Redesigning a nanobody against ribosomal protein uL23

The starting design is a nanobody (VHH) modelled against large ribosomal subunit protein uL23 from Spirochaetota, where it sits across a patch of helix, strand and loop residues. All the structures and effects described here are predictions from a model, and none has been tested by experiment.

Target sequence: MRADQIIIEPVLSEKTNIAREGETKKYTFKVRMDSNKFQIKAAVKELFGVEVADCNVMIVKGKPKYSRGKGGSILGNTGDWKKAVVTLAKGASIQAIEGV

Starting nanobody sequence: EVQLVESGGGLVQPGGSLRLSCAASGSISSSGYMAWYRQAPGKGRELVAGIFPLGIPMYADSVKGRFTISRDNAKNTLYLQMNSLRPEDTAVYYCAFAPSPSLPSLSDYYWGQGTLVTVSS

The predicted pose of the binder on its target:
């Protein structure tokens, strides 16, 4: 699976810009639901040119949502997404994500 | 050597739309990072949107859902589609290029001269 098919986008919210311990930095990404840690680490290395020390994945649950159609209401859960918190090697950073 | 020239700025009413373009010349790699920054009078330069290699986008929270960044590699051109414009979007918009997303300082990016966007009734 190609790196651009694995990494969907960086998540820039203040909650997802995790506090940096010493010189190791953490970045949060929205990733494909069918990706695994190995694929995500390789994709980050390829796309951003940084060495990755660790990767933790989790599923963020969507909220229940009702849809109205001609056939009636359908309960759906269409907001689920996979979150990856990627820890870089000591001294590495993705300055483009940091912004200013 | 890389040169960046922005265009498409202007005066627009609140709720309106503009499309910014950034023509890039010189040695631009598809493996590089391109972005739009903006600077309002008396304020620092802030990220609006960026596009990573292979077309992965990133947006500031203040513009997410309203702005769309895109890149045409065949034309070496970066675009910013700005919809639902607000007075607080008034700023000079700058195109930026970095050969790598991990380049450590914004001062090492290549910058255009900027294009003014004014959102006023």
């Amino acid at each position: 699976m190609r790196a651009d098919q694995i990494i969907i986008e960086p998540v820039l919210s203040e909650k997802t810009n995790i506090a940096r311990e010493g010189e190791t930095k953490k970045y949060t990404f929205k990733v494909r639901m069918d990706s695994n840690k190995f694929q995500i680490k390789a994709a980050v290395k390829e796309l951003f040119g940084v060495e990755v020390a660790d990767c933790n994945v989790m599923i963020v649950k969507g909220k229940p949502k009702y849809s109205r159609g001609k056939g009636g209401s359908i309960l759906g859960n269409t907001g689920d997404w996979k979150k990856a918190v990627v820890t870089l090697a000591k001294g590495a950073s993705i300055q483009a994500i940091e912004g200013v | 050597e890389v040169q960046l020239v922005e265009s498409g700025g202007g005066l627009v009413q609140p709720g309106g739309s503009l499309r910014l373009s950034c023509a890039a010349s010189g040695s631009i790699s598809s493996s590089g990072y391109m972005a739009w920054y903006r600077q309002a009078p008396g304020k620092g330069r802030e990220l609006v949107a960026g596009i990573f290699p292979l077309g992965i986008p990133m947006y500031a929270d203040s513009v997410k859902g309203r702005f769309t960044i895109s890149r045409d590699n065949a034309k070496n051109t970066l675009y910013l589609q700005m919809n639902s414009l607000r007075p607080e979007d008034t700023a000079v918009y700058y195109c930026a290029f970095a050969p790598s997303p991990s380049l450590p300082s914004l001062s090492d990016y290549y910058w255009g001269q900027g294009t003014l966007v004014t959102v006023s009734s």

Residues are numbered sequentially along each chain, not by an antibody scheme. In the nanobody's CDR2, F52 packs against the target's P10, F48, A96 and I97. Nearby, L54 lies against target D4 and L47, I56 against D4, I7 and L47, and M58 against P10, L12 and I97. From CDR1, Y33 rests on target A96, while framework residue K64 forms a salt bridge with target E9. In CDR3, P101 leans on target F48 and makes backbone-to-backbone hydrogen bonds with Q95 and A96, and L106 meets target V100. Every mutation below is made in the nanobody, and each mutant is built on and compared with the best design so far.

What does S102→D, in CDR3, do to the starting design? The mutation is predicted to be damaging. The serine lightly brushes target F48, G49, V50, S93, I94 and Q95, whereas with aspartate the model cannot place the nanobody reliably. A charged carboxylate is costly to take out of water, and this largely nonpolar nook probably offers it little in return. The serine stays.

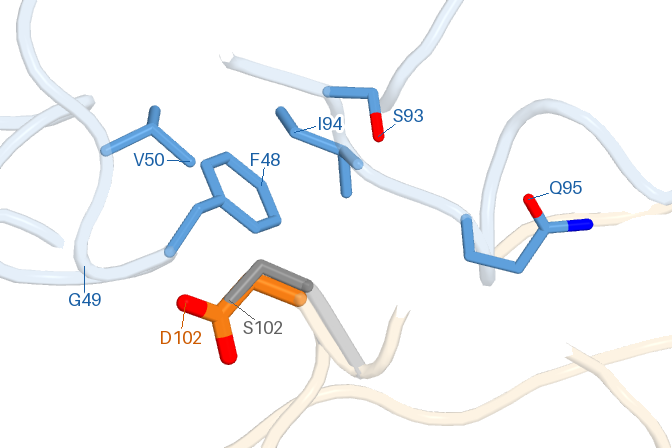
S102→D is shown with target F48, G49, V50, S93, I94 and Q95, with the old side chain in gray, the new one in orange and the target's residues in blue. Throughout, dashed lines are the polar contacts of just the one model drawn; only those that persist from model to model count as bonds in the text.

How does S31→R, in CDR1, fare? It is predicted to be tolerated, with no real gain or loss. Neither serine nor arginine holds a steady contact with the target here, so the added length and charge appear to go unused. Elsewhere, the nanobody's L106 loses its contact with target V100. The mutation is not carried forward.

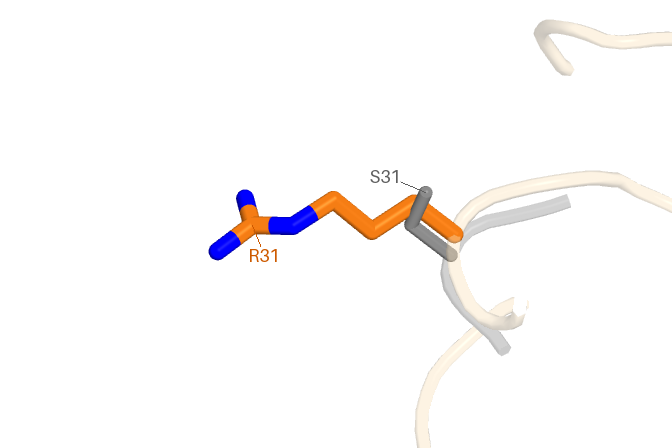
S31→R is shown with no target residue near enough to be drawn.

What happens with S102→M? The modelled interaction gets weaker. The serine's light contacts around target F48 and I94 again give way to an uncertain placement of the nanobody. Methionine is uncharged and hydrophobic, so charge alone cannot account for both substitutions at this position. Both residues are larger than serine, which suggests that space is tight. The starting design remains the best so far.

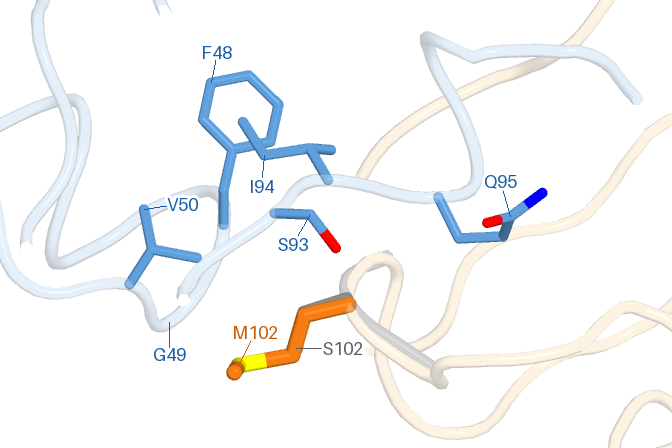
S102→M is shown with target F48, G49, V50, S93, I94 and Q95.

Does S100→A, in CDR3, make a difference? By the model, this mutant is about as likely to bind as the starting design. The serine only grazes target F48, and alanine has no lasting contact, so the hydroxyl seems to contribute little. In CDR2, P53 takes over from L54 in packing against target L47. With no net benefit, the serine is retained.

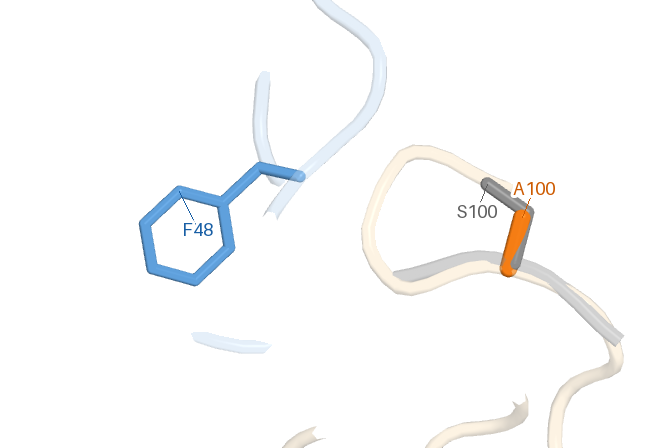
S100→A is shown with target F48.

What is the effect of P53→F, in CDR2? This mutation is predicted to stabilize the complex. Proline hardly reaches target L47, but phenylalanine packs against it, and a broad aromatic ring is a natural partner for a leucine side chain. The nanobody's S102 also gains a hydrogen bond to the backbone of target S93, so some of the benefit may come from a better seating of CDR3. This mutant becomes the best design so far.

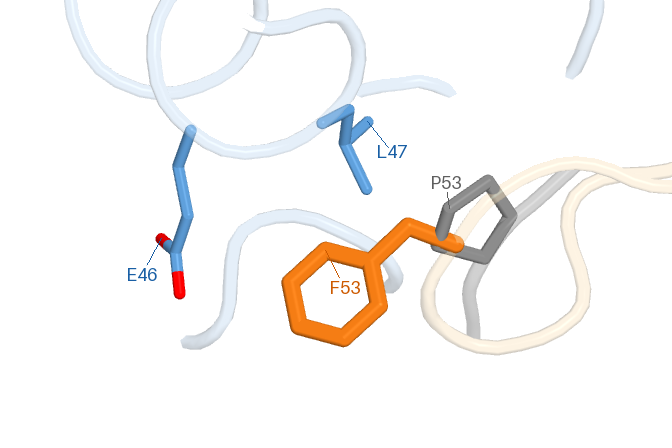
P53→F is shown with target E46 and L47.

With F53 in place, how does L106→P in CDR3 turn out? It is predicted to be severely damaging. L106 has no steady target contact in the best design so far, yet the proline mutant has no dependable position on the target. Lost packing therefore does not explain the result. Proline restricts the backbone and removes an amide hydrogen, so it may distort the loop that presents P101 and S102. The leucine stays.

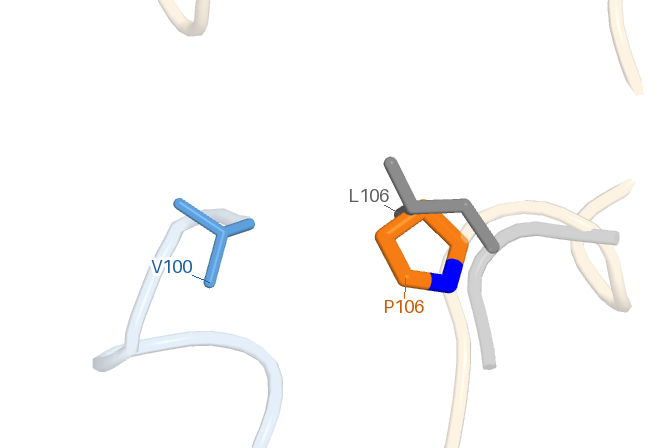
L106→P is shown with target V100.

What follows from P101→L, in the same loop? The mutant is far less likely to bind, by the model. P101 packs against target F48 while its backbone hydrogen bonds with Q95 and A96, and with leucine the model finds no convincing arrangement of the complex. Both residues are nonpolar, so the difference probably lies in shape: the compact proline ring may hold the backbone in position where a bulkier, freer leucine cannot. P101 is kept.

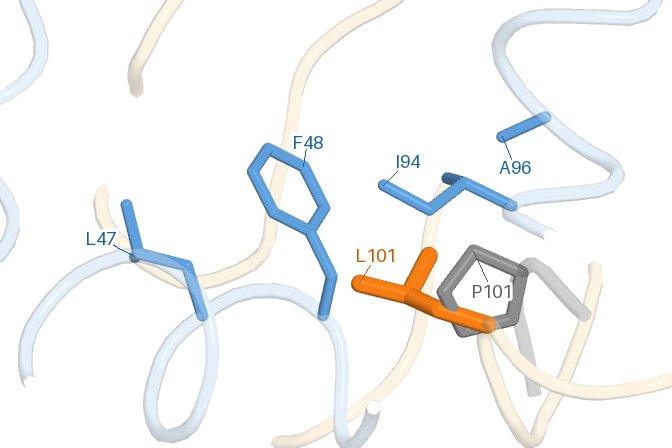
P101→L is shown with target L47, F48, I94 and A96.

How does the design respond to F52→D, in CDR2? The change is predicted to destabilize the complex greatly. In the best design so far, the phenylalanine fits against target F48, A96 and I97, all nonpolar. With aspartate, the nanobody's placement becomes unreliable. The likely cause is twofold, since the mutation removes a large hydrophobic surface and puts a charge where these side chains cannot compensate for it. F52 remains.

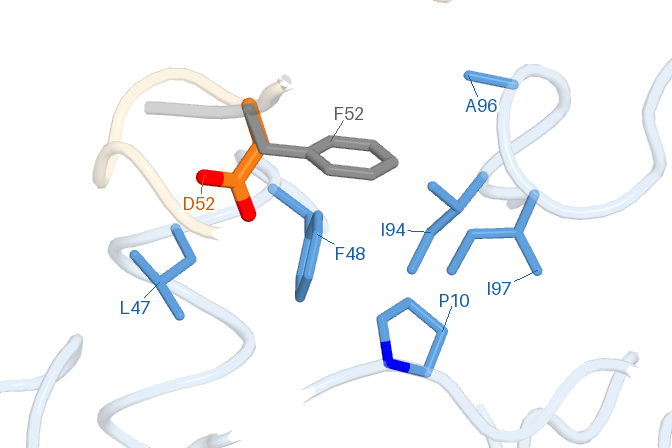
F52→D is shown laid onto the earlier design's pose, with target P10, L47, F48, I94, A96 and I97.

What does S31→R do now that the nanobody carries F53? This time it is predicted to be advantageous. The serine still has no steady partner, but the arginine now hydrogen bonds to the backbone of target E46. Its long side chain and guanidinium group are well suited to reaching a backbone carbonyl. The two arginine mutants differ only at position 53, so F53 plausibly shifts the loops enough to make this bond possible. R31 joins F53 in the best design so far.

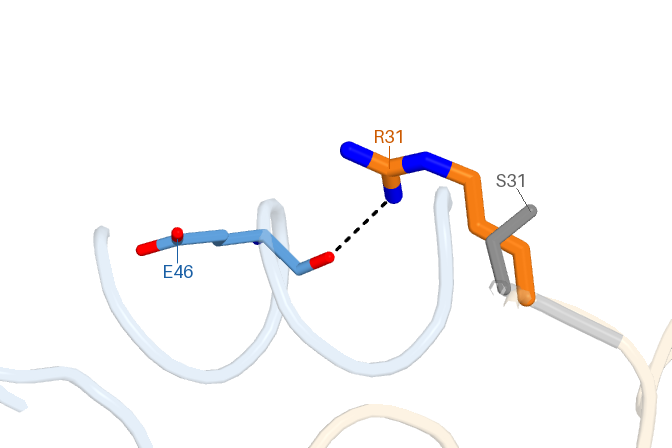
S31→R is shown with target E46.

What comes of F53→Q? The modelled interaction weakens. The phenylalanine now lies against both target E46 and L47. Glutamine still packs on L47 and hydrogen bonds to the backbone of both residues, and the nanobody's F52 regains a contact with target P10. However, the bonds from R31 to target E46 and from S102 to target S93 disappear. The new polar contacts apparently do not make up for losing these and the aromatic ring, and F53 is kept.

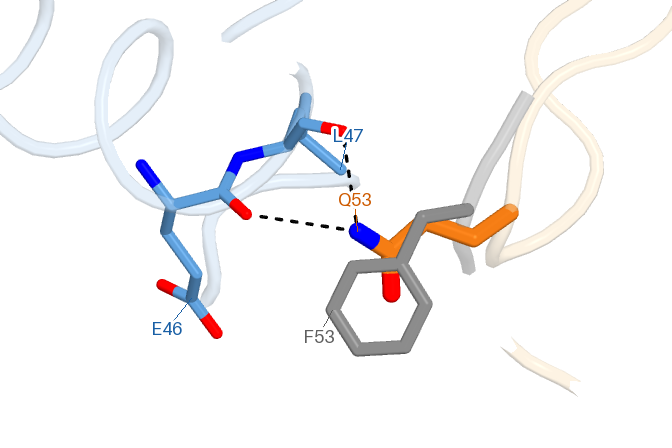
F53→Q is shown with target E46 and L47.

How does Y109→R, in CDR3, compare? This mutation is predicted to destabilize the complex. Tyrosine makes only glancing contact with target A96, and arginine does little more with Q95 and A96, finding no salt bridge. Meanwhile, the hydrogen bond between the nanobody's S102 and target S93 is lost. The tyrosine may help to support CDR3 in a way that a flexible, charged side chain does not. It stays in the design.

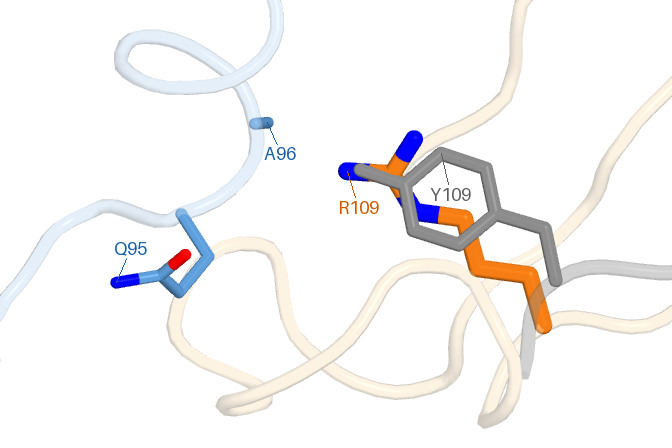
Y109→R is shown with target Q95 and A96.

What about Y59→L, in CDR2? By the model, the mutant is more likely to bind. Tyrosine and leucine each just skim target L12, so the contacts do not explain the gain. A smaller side chain might let neighbouring M58 settle better, but that is conjecture. L59 is carried forward with R31 and F53.

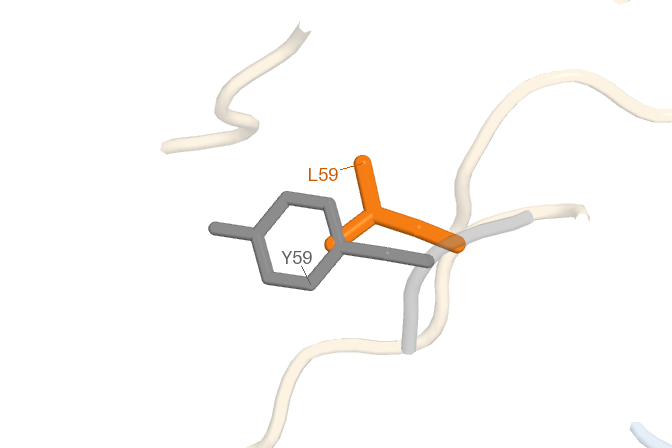
Y59→L is shown with no target residue within drawing distance.

What does L103→W, in CDR3, bring? It is predicted to be damaging. Leucine scarcely touches target Q95, and the much larger tryptophan does no more. The contacts give no clear reason for the decline, although they do show that extra hydrophobic bulk finds no new target surface to cover here. The leucine is retained.

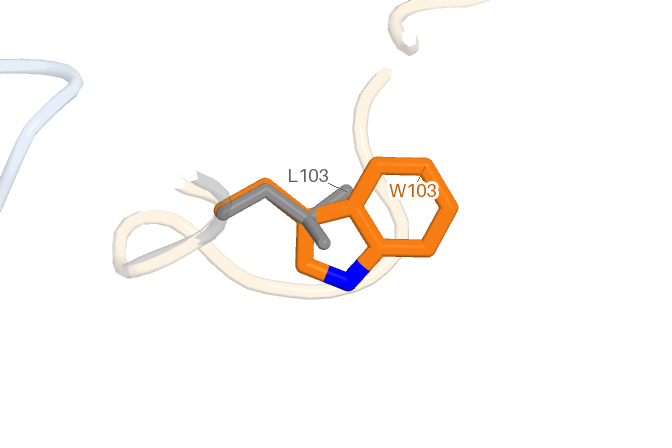
L103→W is shown without target residues, as none lies close enough.

What is the result of F53→L? The modelled interaction gets much weaker. Leucine keeps the packing against target L47 but loses the contact with E46, and the nanobody's S102 again lets go of the target S93 backbone. Hydrophobicity alone is evidently not enough. Since proline, glutamine and leucine each fare worse than phenylalanine, the size and flat shape of the ring probably matter. F53 stays.

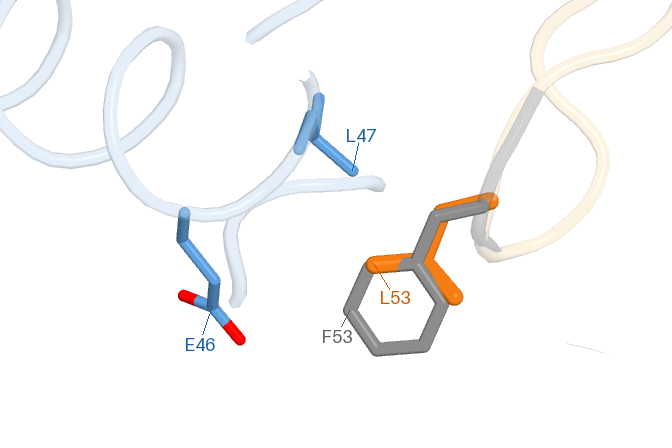
F53→L is shown with target E46 and L47.

How does P57→I, in CDR2, play out? The mutant is much less likely to bind, by the model. Proline sits at the fringe of target I8, E9 and P10, and isoleucine keeps only faint contact with E9 and P10. The bond from the nanobody's S102 to target S93 is also lost. Such small local changes hardly account for so large a drop, so the proline may act by holding its neighbours I56 and M58 in position. It is kept.

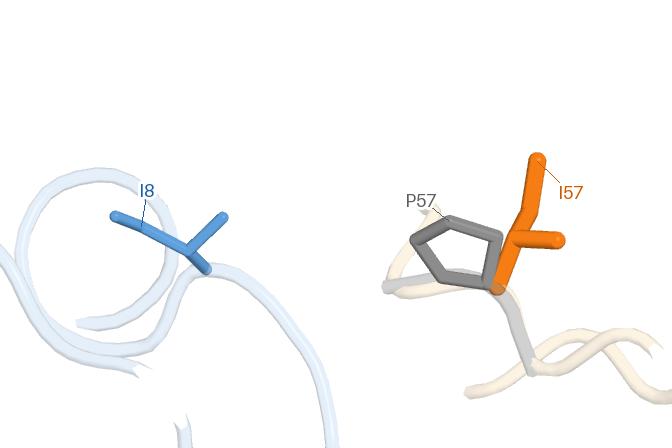
P57→I is shown with target I8.

What does L54→K, in CDR2, do? The mutation is predicted to be advantageous. Leucine packs against target D4 and L47, and lysine preserves both contacts while adding a salt bridge with target E46. Its hydrocarbon stem can stand in for leucine, and its positive tip suits this acidic edge of the site, which probably explains the gain. K54 is carried forward.

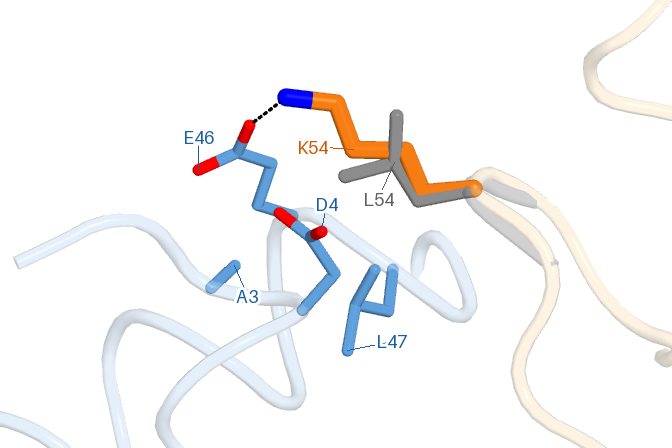
L54→K is shown with target A3, D4, E46 and L47.

The best design overall combines S31→R, P53→F, L54→K and Y59→L. It is far more likely to bind than the starting design, by the model, and its interface is predicted with confidence. In this complex, the nanobody's L106 packs against target V100, and its own framework L47 meets target G99.

Final nanobody sequence: EVQLVESGGGLVQPGGSLRLSCAASGSISSRGYMAWYRQAPGKGRELVAGIFFKGIPMLADSVKGRFTISRDNAKNTLYLQMNSLRPEDTAVYYCAFAPSPSLPSLSDYYWGQGTLVTVSS

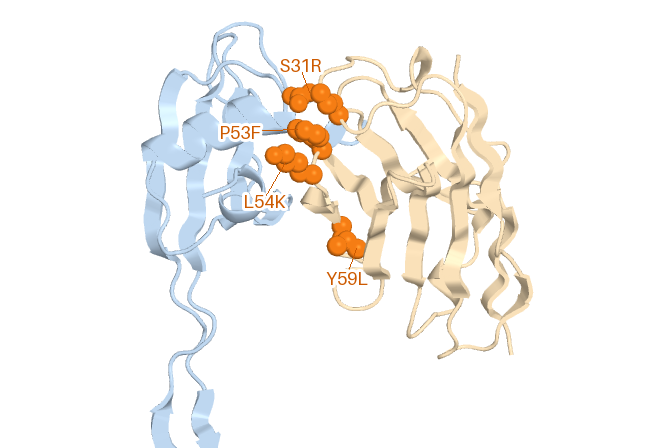
The whole final complex is shown with the target in pale blue, the nanobody in pale orange and the side chains that differ from the start as orange spheres.

For this target, the predictions favor a nonpolar centre with positive residues at its acidic edge. The nanobody's F52 covers target F48, A96 and I97, and position 53 does best with an aromatic ring against target L47. Y33, I56 and M58 extend the packing, though they were not varied. At the edge, K54 pairs with target E46, K64 pairs with E9, and R31 reaches the E46 backbone when F53 is present. In CDR3, the model prefers P101 and a small serine at 102, which hydrogen bond to the target backbone from S93 to A96. It also prefers proline at 57 and, for unclear reasons, leucine over tyrosine at 59. The changes it disfavors are aspartate at 52, glutamine or leucine at 53, larger side chains at 102 or 103, arginine at 109, removing the prolines at 57 and 101, and introducing one at 106.